Scientist: The starting design is a 77-residue minibinder against a DUF1492 domain-containing protein from Eubacteriales.

The target sequence is MTKSDLEQLTLLNSEISRDLERLQELYALLTGCTSSISGLPHIGLLRGSDRTDKFVSMIDVLEQQIKERVLDSAALYIQIWSYINTIHDPLVRQIIALRYIDGLPWQQVANNIGGGISADHARILLNRYLAANAG

The starting binder is NEEEEEEEEDIREIAIQVFFIFLRILKRELKRNDGNSELIEKLEEIAEKLEENKGDNVSLSDFMEEMVAVILELKEQ

In silico complex, binder last:
Amino acid sequence: MTKSDLEQLTLLNSEISRDLERLQELYALLTGCTSSISGLPHIGLLRGSDRTDKFVSMIDVLEQQIKERVLDSAALYIQIWSYINTIHDPLVRQIIALRYIDGLPWQQVANNIGGGISADHARILLNRYLAANAG
Amino acid sequence: NEEEEEEEEDIREIAIQVFFIFLRILKRELKRNDGNSELIEKLEEIAEKLEENKGDNVSLSDFMEEMVAVILELKEQ
Repeated sequence: MTKSDLEQLTLLNSEISRDLERLQELYALLTGCTSSISGLPHIGLLRGSDRTDKFVSMIDVLEQQIKERVLDSAALYIQIWSYINTIHDPLVRQIIALRYIDGLPWQQVANNIGGGISADHARILLNRYLAANAG
Repeated sequence: NEEEEEEEEDIREIAIQVFFIFLRILKRELKRNDGNSELIEKLEEIAEKLEENKGDNVSLSDFMEEMVAVILELKEQ
């Protein structure tokens, strides 16, 4: 497993977060479409059904995409968890778990390890381990 | 370095959000398939523990282990 593989989890979770923002925006548009009717005649009731169907279809597609990406994220978590269990060095195991499973900032990773290790030292140590053990 | 630390705190918050969504997906799948009510209760318990502790330095590794156990039970059924 490489550093790039570990970073894919962070990137995927960021994509999921942006997808959730888009979903919230689509729900606001759908609700605004029905709420805007209060300020206007229900002109869109008959032809608004076409627009509402489009928003519902867009929401359905996005919800399915989010589901697929969340399942991909879970698979990455399982892969990283399994990878950690194969690592002989307990310090490296602890760094990966704290950083990529627990999602802690590097300073918090260093604080949890203790022993005077700095955030930069923990990050560099992991980068060197992954480079030496990359496939 | 408050700005850098805030960015890294977003990573954890996003990960917690993703865990909640994953738990919700599993629960829906179990309910749709008239699934094991015992597993549904276990998923609800995991979600409650995560919600209560999401602001703390809770170990997501512990929650990951619980989720893997549920996933493995689902695969055997």

How does it sit?

Colleague: Nothing here is measured; the structures and all effects on binding are computed. The binder's first helix lays I14, V18, I21, F22 and I25 across a largely nonpolar target surface that includes I16, L20, V70, L71 and A74. Its third helix puts M64 against target Y77 and I78, and E65 against W81. The backbone of binder L60 and S61 hydrogen-bonds to target D102. In the binder's opening loop, I11 touches target T10 and E8 forms a salt bridge with target R99. This design is our first reference, and any variant that improves on the reference replaces it.

Scientist: Is the variant with I14M, V18K and R32K predicted to bind more poorly than the reference?

Colleague: Yes, far more poorly, and it has no reliable pose. In the reference, binder I14 rests on target N13 and S17, V18 on N13, I16 and V70, and R32 sits near the like-charged K67. Burying a lysine's charge at position 18 is a plausible cause, but the three mutations can't be separated.

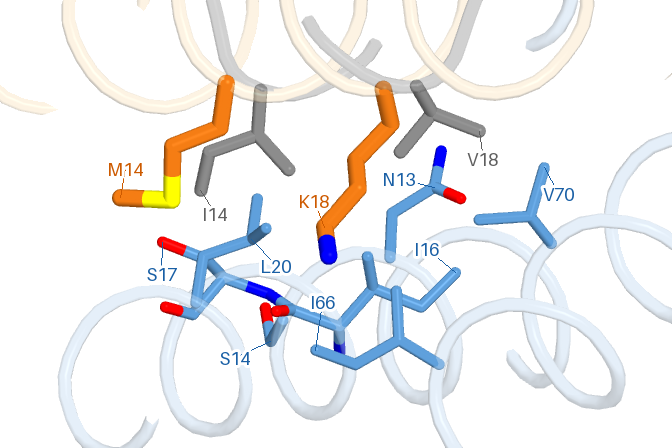
V18K and I14M, laid onto the earlier pose near target N13, I16, S17 and V70, with old side chains gray, new ones orange and target residues blue. Each close-up shows one of several predicted models, with close polar atoms joined by dashes; the description keeps to bonds found in a majority of the models.

Scientist: After E5S, F22S and E65K, is the binder expected to attach better?

Colleague: No, less well. Binder F22 covers target V70, L71 and A74, whereas serine only grazes V70. Position 65 still rests on target W81 as lysine, and position 5 has little contact either way. Stripping the ring from a hydrophobic patch seems the likeliest cost.

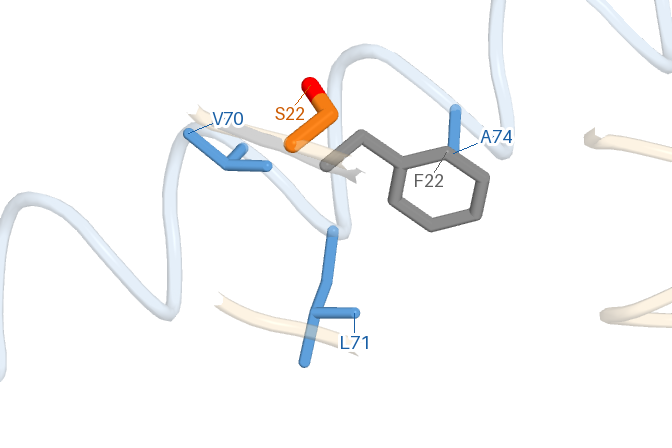
F22S beside target V70, L71 and A74.

Scientist: Do I11L, R12I and E29W leave predicted binding unchanged?

Colleague: No, it drops steeply, and no dependable pose emerges. In the reference, binder I11 touches target T10, R12 hydrogen-bonds to the backbone of D102, and E29 pairs with K67. Tryptophan can't make that salt bridge, but without a pose the blame stays shared.

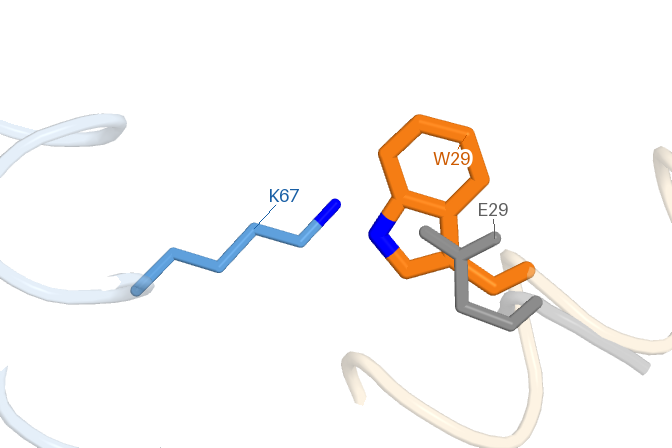
E29W, laid onto the earlier pose, beside target K67.

Scientist: Is the I11Q variant modelled as a tighter or a looser binder?

Colleague: Much tighter, and it becomes the reference. Isoleucine only leans on target T10. Glutamine keeps that contact, reaches G103 and hydrogen-bonds to S14, while binder I14 picks up target I16. A few contacts go, including the bond from binder R12 to the target's D102 backbone. An amide apparently suits this polar pocket better than a hydrocarbon does.

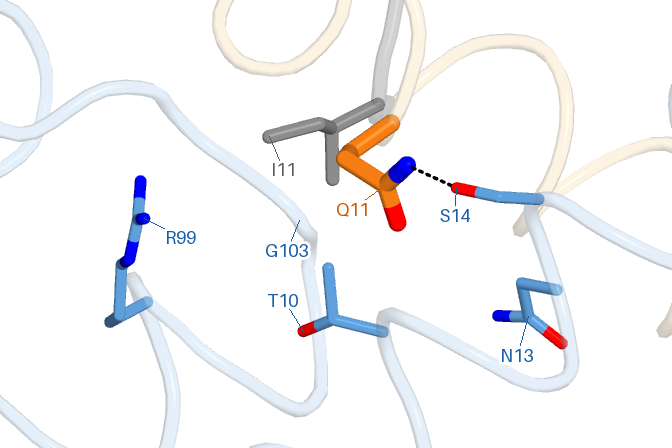
I11Q among target T10, N13, S14, R99 and G103.

Scientist: Where do the predictions put E8D, Q11L and V18W together?

Colleague: Far behind the reference. Binder D8 keeps the salt bridge to target R99, and W18 reaches N13, V70, S73, A74 and Y77, many more residues than valine does. But L11 loses the hydrogen bond to target S14, and binder I14 slips off I16 and S17. The missing amide or the tryptophan's bulk could be responsible. Extra contacts are no guarantee of a better fit.

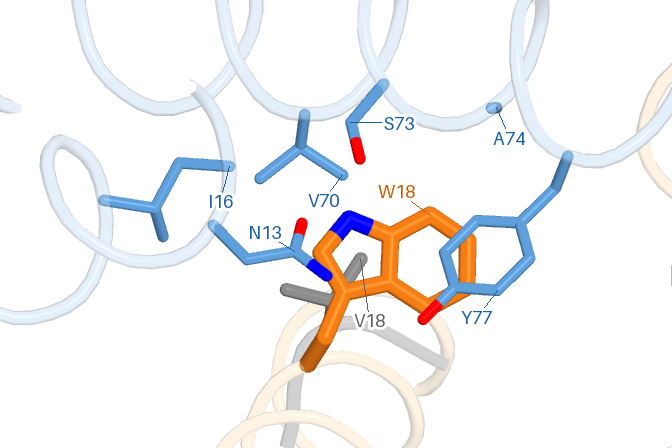
V18W among target N13, I16, V70, S73, A74 and Y77.

Scientist: Is the variant with I25D, R32E and M64F predicted to bind more weakly than the reference?

Colleague: Yes. Binder I25 lies against target K67, V70 and L71, but aspartate scarcely reaches K67, despite their opposite charges. F64 keeps target Y77 and W81 and trades I101 for I78. Position 32 has no lasting contact in either form. I suspect the lost hydrophobic cover at 25, though it isn't tested alone.

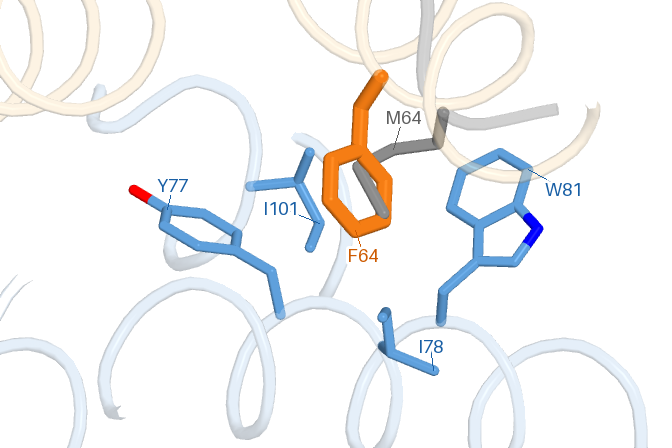
M64F beside target Y77, I78, W81 and I101.

Scientist: Does S61A make the modelled binder attach better?

Colleague: No, about as before, so the serine stays. Binder S61 bonds to target D102 through both its backbone and its hydroxyl. Alanine keeps the backbone bond, which suggests the hydroxyl adds little.

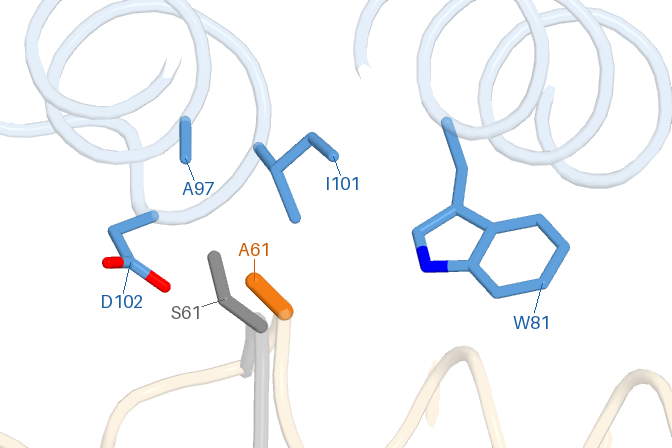
S61A near target W81, A97, I101 and D102.

Scientist: Is predicted binding unchanged by E7K?

Colleague: Yes, essentially, and the reference stands. Binder E7 has no stable contact, and lysine only brushes target R99. This loop position seems too peripheral for a charge reversal to matter.

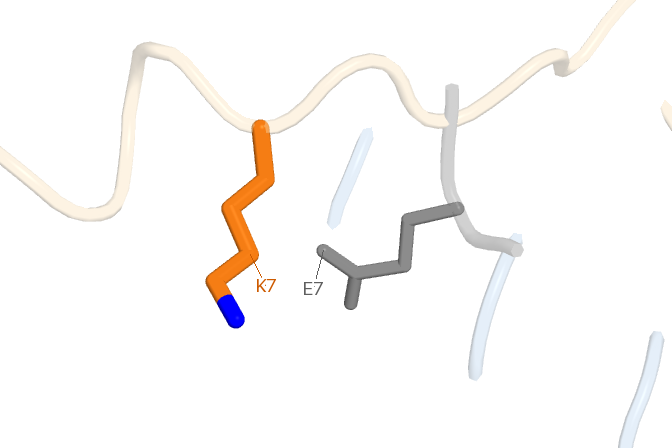
E7K, with the old binder laid onto the new pose and no target residue close enough to draw.

Scientist: Is Q11R expected to be tighter or looser than the reference?

Colleague: Far looser. Arginine gains a salt bridge with the target's E7 and still touches T10, but it gives up the S14 hydrogen bond and the G103 contact. It also brings positive charge close to target R99. As this is a lone mutation, it argues that position 11 needs more than polarity: glutamine's length and neutrality probably both count.

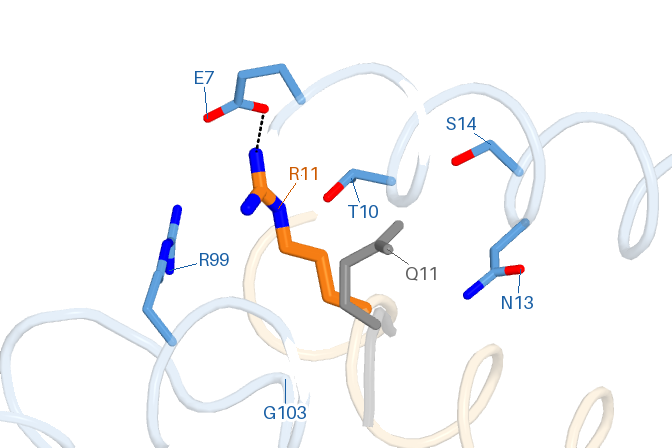
Q11R among target E7, T10, N13, S14, R99 and G103.

Scientist: Where does the variant with E8K, Q17H and I25Y stand in the predictions?

Colleague: Behind the reference. Binder K8 loses the salt bridge to target R99 and the bond to the W106 backbone, keeping only P105. H17 settles against target L20, which glutamine hardly reaches. Y25 keeps target K67 but leaves V70 and L71, as aspartate does. The changes at 8 and 25 are both plausible costs.

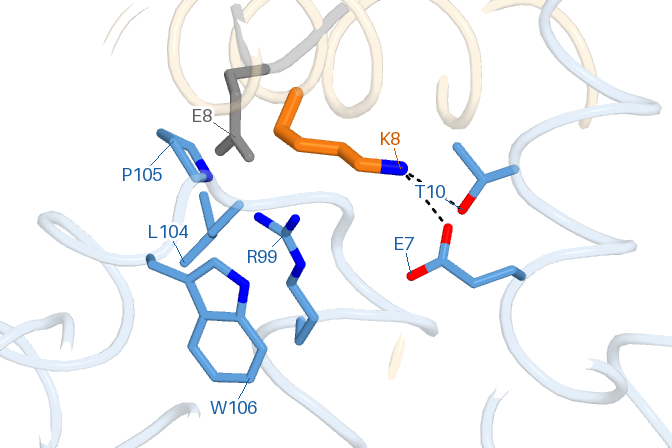
E8K near target T10, R99, P105 and W106.

Scientist: Is F22Y predicted to bind more poorly than the reference?

Colleague: Yes. Tyrosine keeps phenylalanine's contacts with target L71 and A74 and adds V70, while binder I14 loses target I16. The contacts don't clearly explain the decline. Perhaps a hydroxyl is costly to bury on this nonpolar patch.

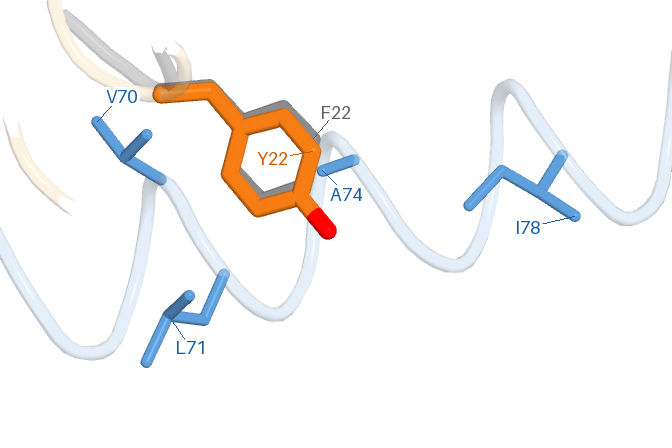
F22Y beside target V70, L71, A74 and I78.

Scientist: After E2D, V18I and S59R, is the binder expected to attach better?

Colleague: Yes, and this variant becomes the reference, with Q11 retained. Binder I18, one carbon larger than valine, adds target N13 to its contact with I16. S59 hydrogen-bonds to target D102, whereas R59 lies along L98 and D102 and bonds to N112. Binder E65 also gains a hydrogen bond to target W81. Position 2 stays clear of the target, so 18 and 59 are the likelier contributors, though neither can be credited alone.

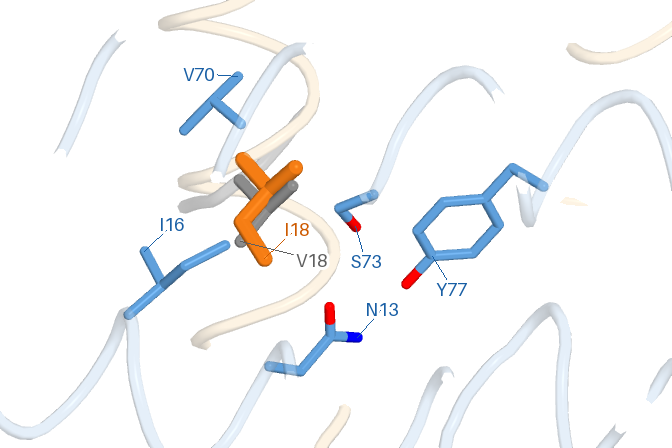
V18I among target N13, I16, V70, S73 and Y77.

Scientist: Does L26Y leave modelled binding unchanged?

Colleague: No, it goes down. Neither residue at binder position 26 makes steady contact with the target, so there is no direct explanation. Its neighbor I25 does lose target V70, which might reflect a shift in how the helix sits.

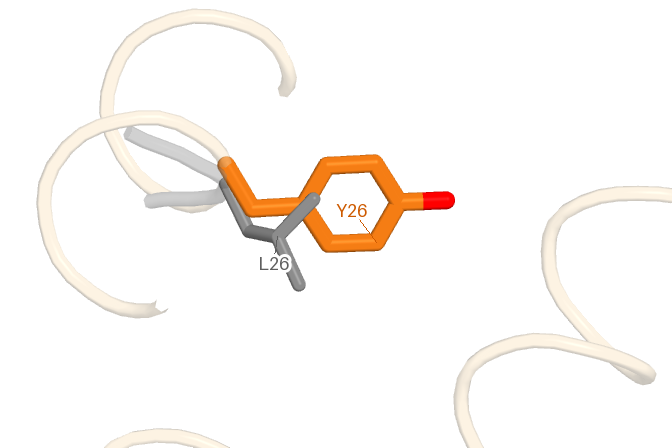
L26Y, with no target residue close enough to draw.

Scientist: With R12H, I14Q and M67W, is the predicted binding tighter or looser?

Colleague: Looser. Binder H12 still touches target L104, but bonds to the backbone of D102 in place of G103. Q14 hydrogen-bonds to target S17 but abandons N13 and I16. W67 reaches target A74, Y77 and I78, where methionine has no steady contact, while binder F19 loses Y77 and E65 loses W81. The tryptophan may displace useful packing, or the isoleucine may be missed.

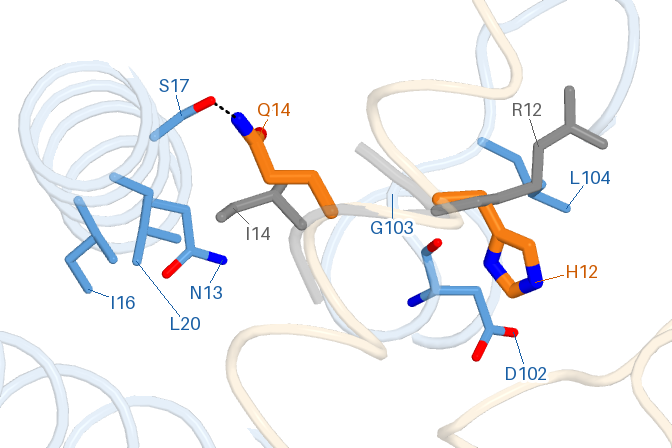
I14Q and R12H near target N13, I16, S17, D102, G103 and L104.

Scientist: Where is R12Y predicted to stand?

Colleague: Level with the reference, so arginine stays. Both residues rest on target L104 and make a backbone-to-backbone hydrogen bond with G103. That bond needs no particular side chain, which may explain the tolerance. Binder I14 loses target I16 here too, so that loss doesn't always carry a penalty.

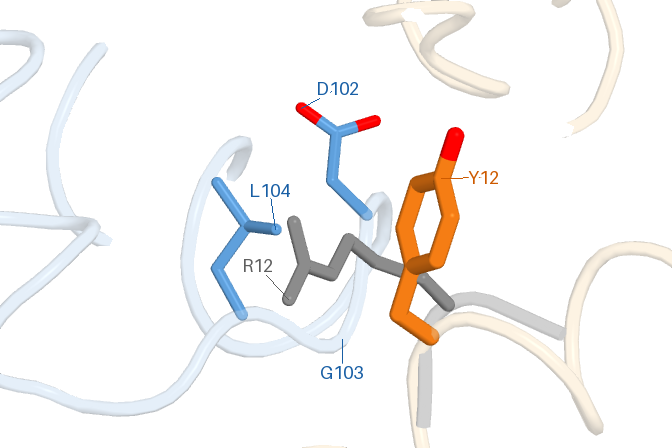
R12Y beside target D102, G103 and L104.

Scientist: Is the variant with E6V, A15N and M64I expected to bind more poorly?

Colleague: Yes. Binder A15 only skims the target, while N15 hydrogen-bonds to N13, Y77 and the backbone of I101. However, binder I14 loses target N13 and I16, F19 loses Y77, and position 64 lets go of I101. Position 6 stays out of contact. The new bonds may not repay the lost packing and the cost of taking asparagine out of water.

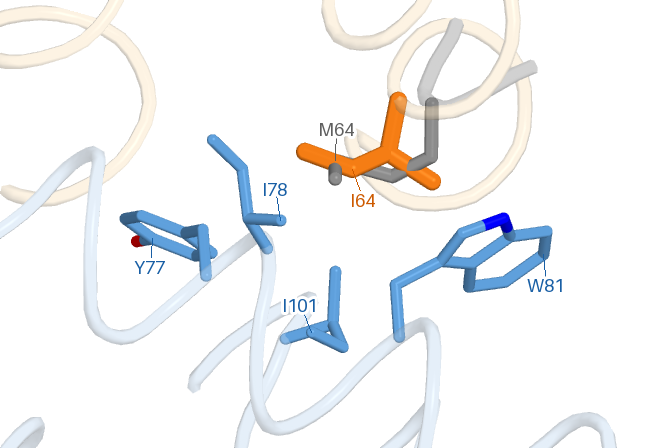
M64I beside target Y77, I78, W81 and I101.

Scientist: Does E8I make the binder attach better in the predictions?

Colleague: No, about as before, and it isn't kept. In this reference binder E8 merely grazes target P105 and W106, and isoleucine instead rests on T10 and R99. The salt bridge from binder E29 to target K67 also disappears, so neither glutamate looks essential here.

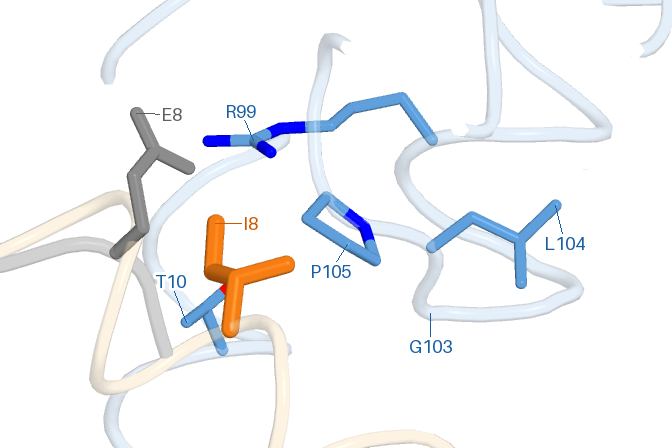
E8I, with the old binder laid onto the new pose, near target T10, R99, G103, L104 and P105.

Scientist: Which design comes out best overall?

Colleague: The one carrying E2D, I11Q, V18I and S59R. It is predicted to bind far better than the start, with a confidently modelled interface.

Its sequence is NDEEEEEEEDQREIAIQIFFIFLRILKRELKRNDGNSELIEKLEEIAEKLEENKGDNVRLSDFMEEMVAVILELKEQ

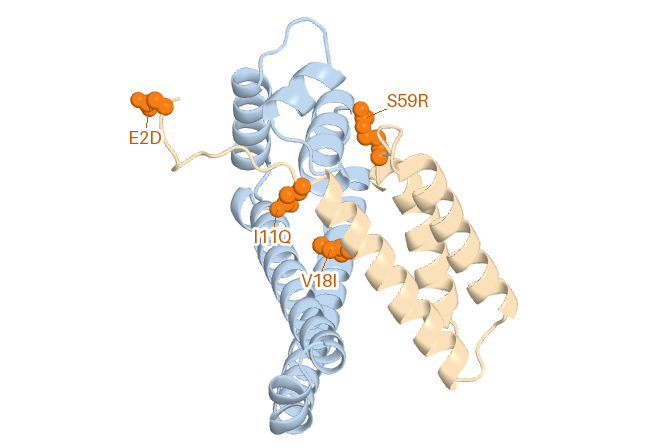
The final complex, with the target pale blue, the binder pale orange and side chains that differ from the start as orange spheres.

Scientist: What does this target want from a binder?

Colleague: The predictions favor a neutral amide at binder position 11, bonding to target S14 between T10 and G103. That is the clearest single gain. Along the first helix they favor nonpolar side chains: isoleucines at 14 and 18 over target N13 and I16, and I21, F22 and I25 over L20, V70, L71 and A74. On the other side, the favored design has R59 reaching target L98 and N112, and M64 against Y77, W81 and I101. Backbone bonds link binder position 12 to target G103, and 60 and 61 to D102. Positions 7, 8, 12 and 61 each tolerate the substitution tried alone.

The predictions disfavor arginine at 11 and tyrosine at 22 or 26. With less certainty, since those mutations come in groups, they also argue against polar or charged residues at 14, 18, 22 and 25, and against large rings that add contacts while disturbing the packing around them.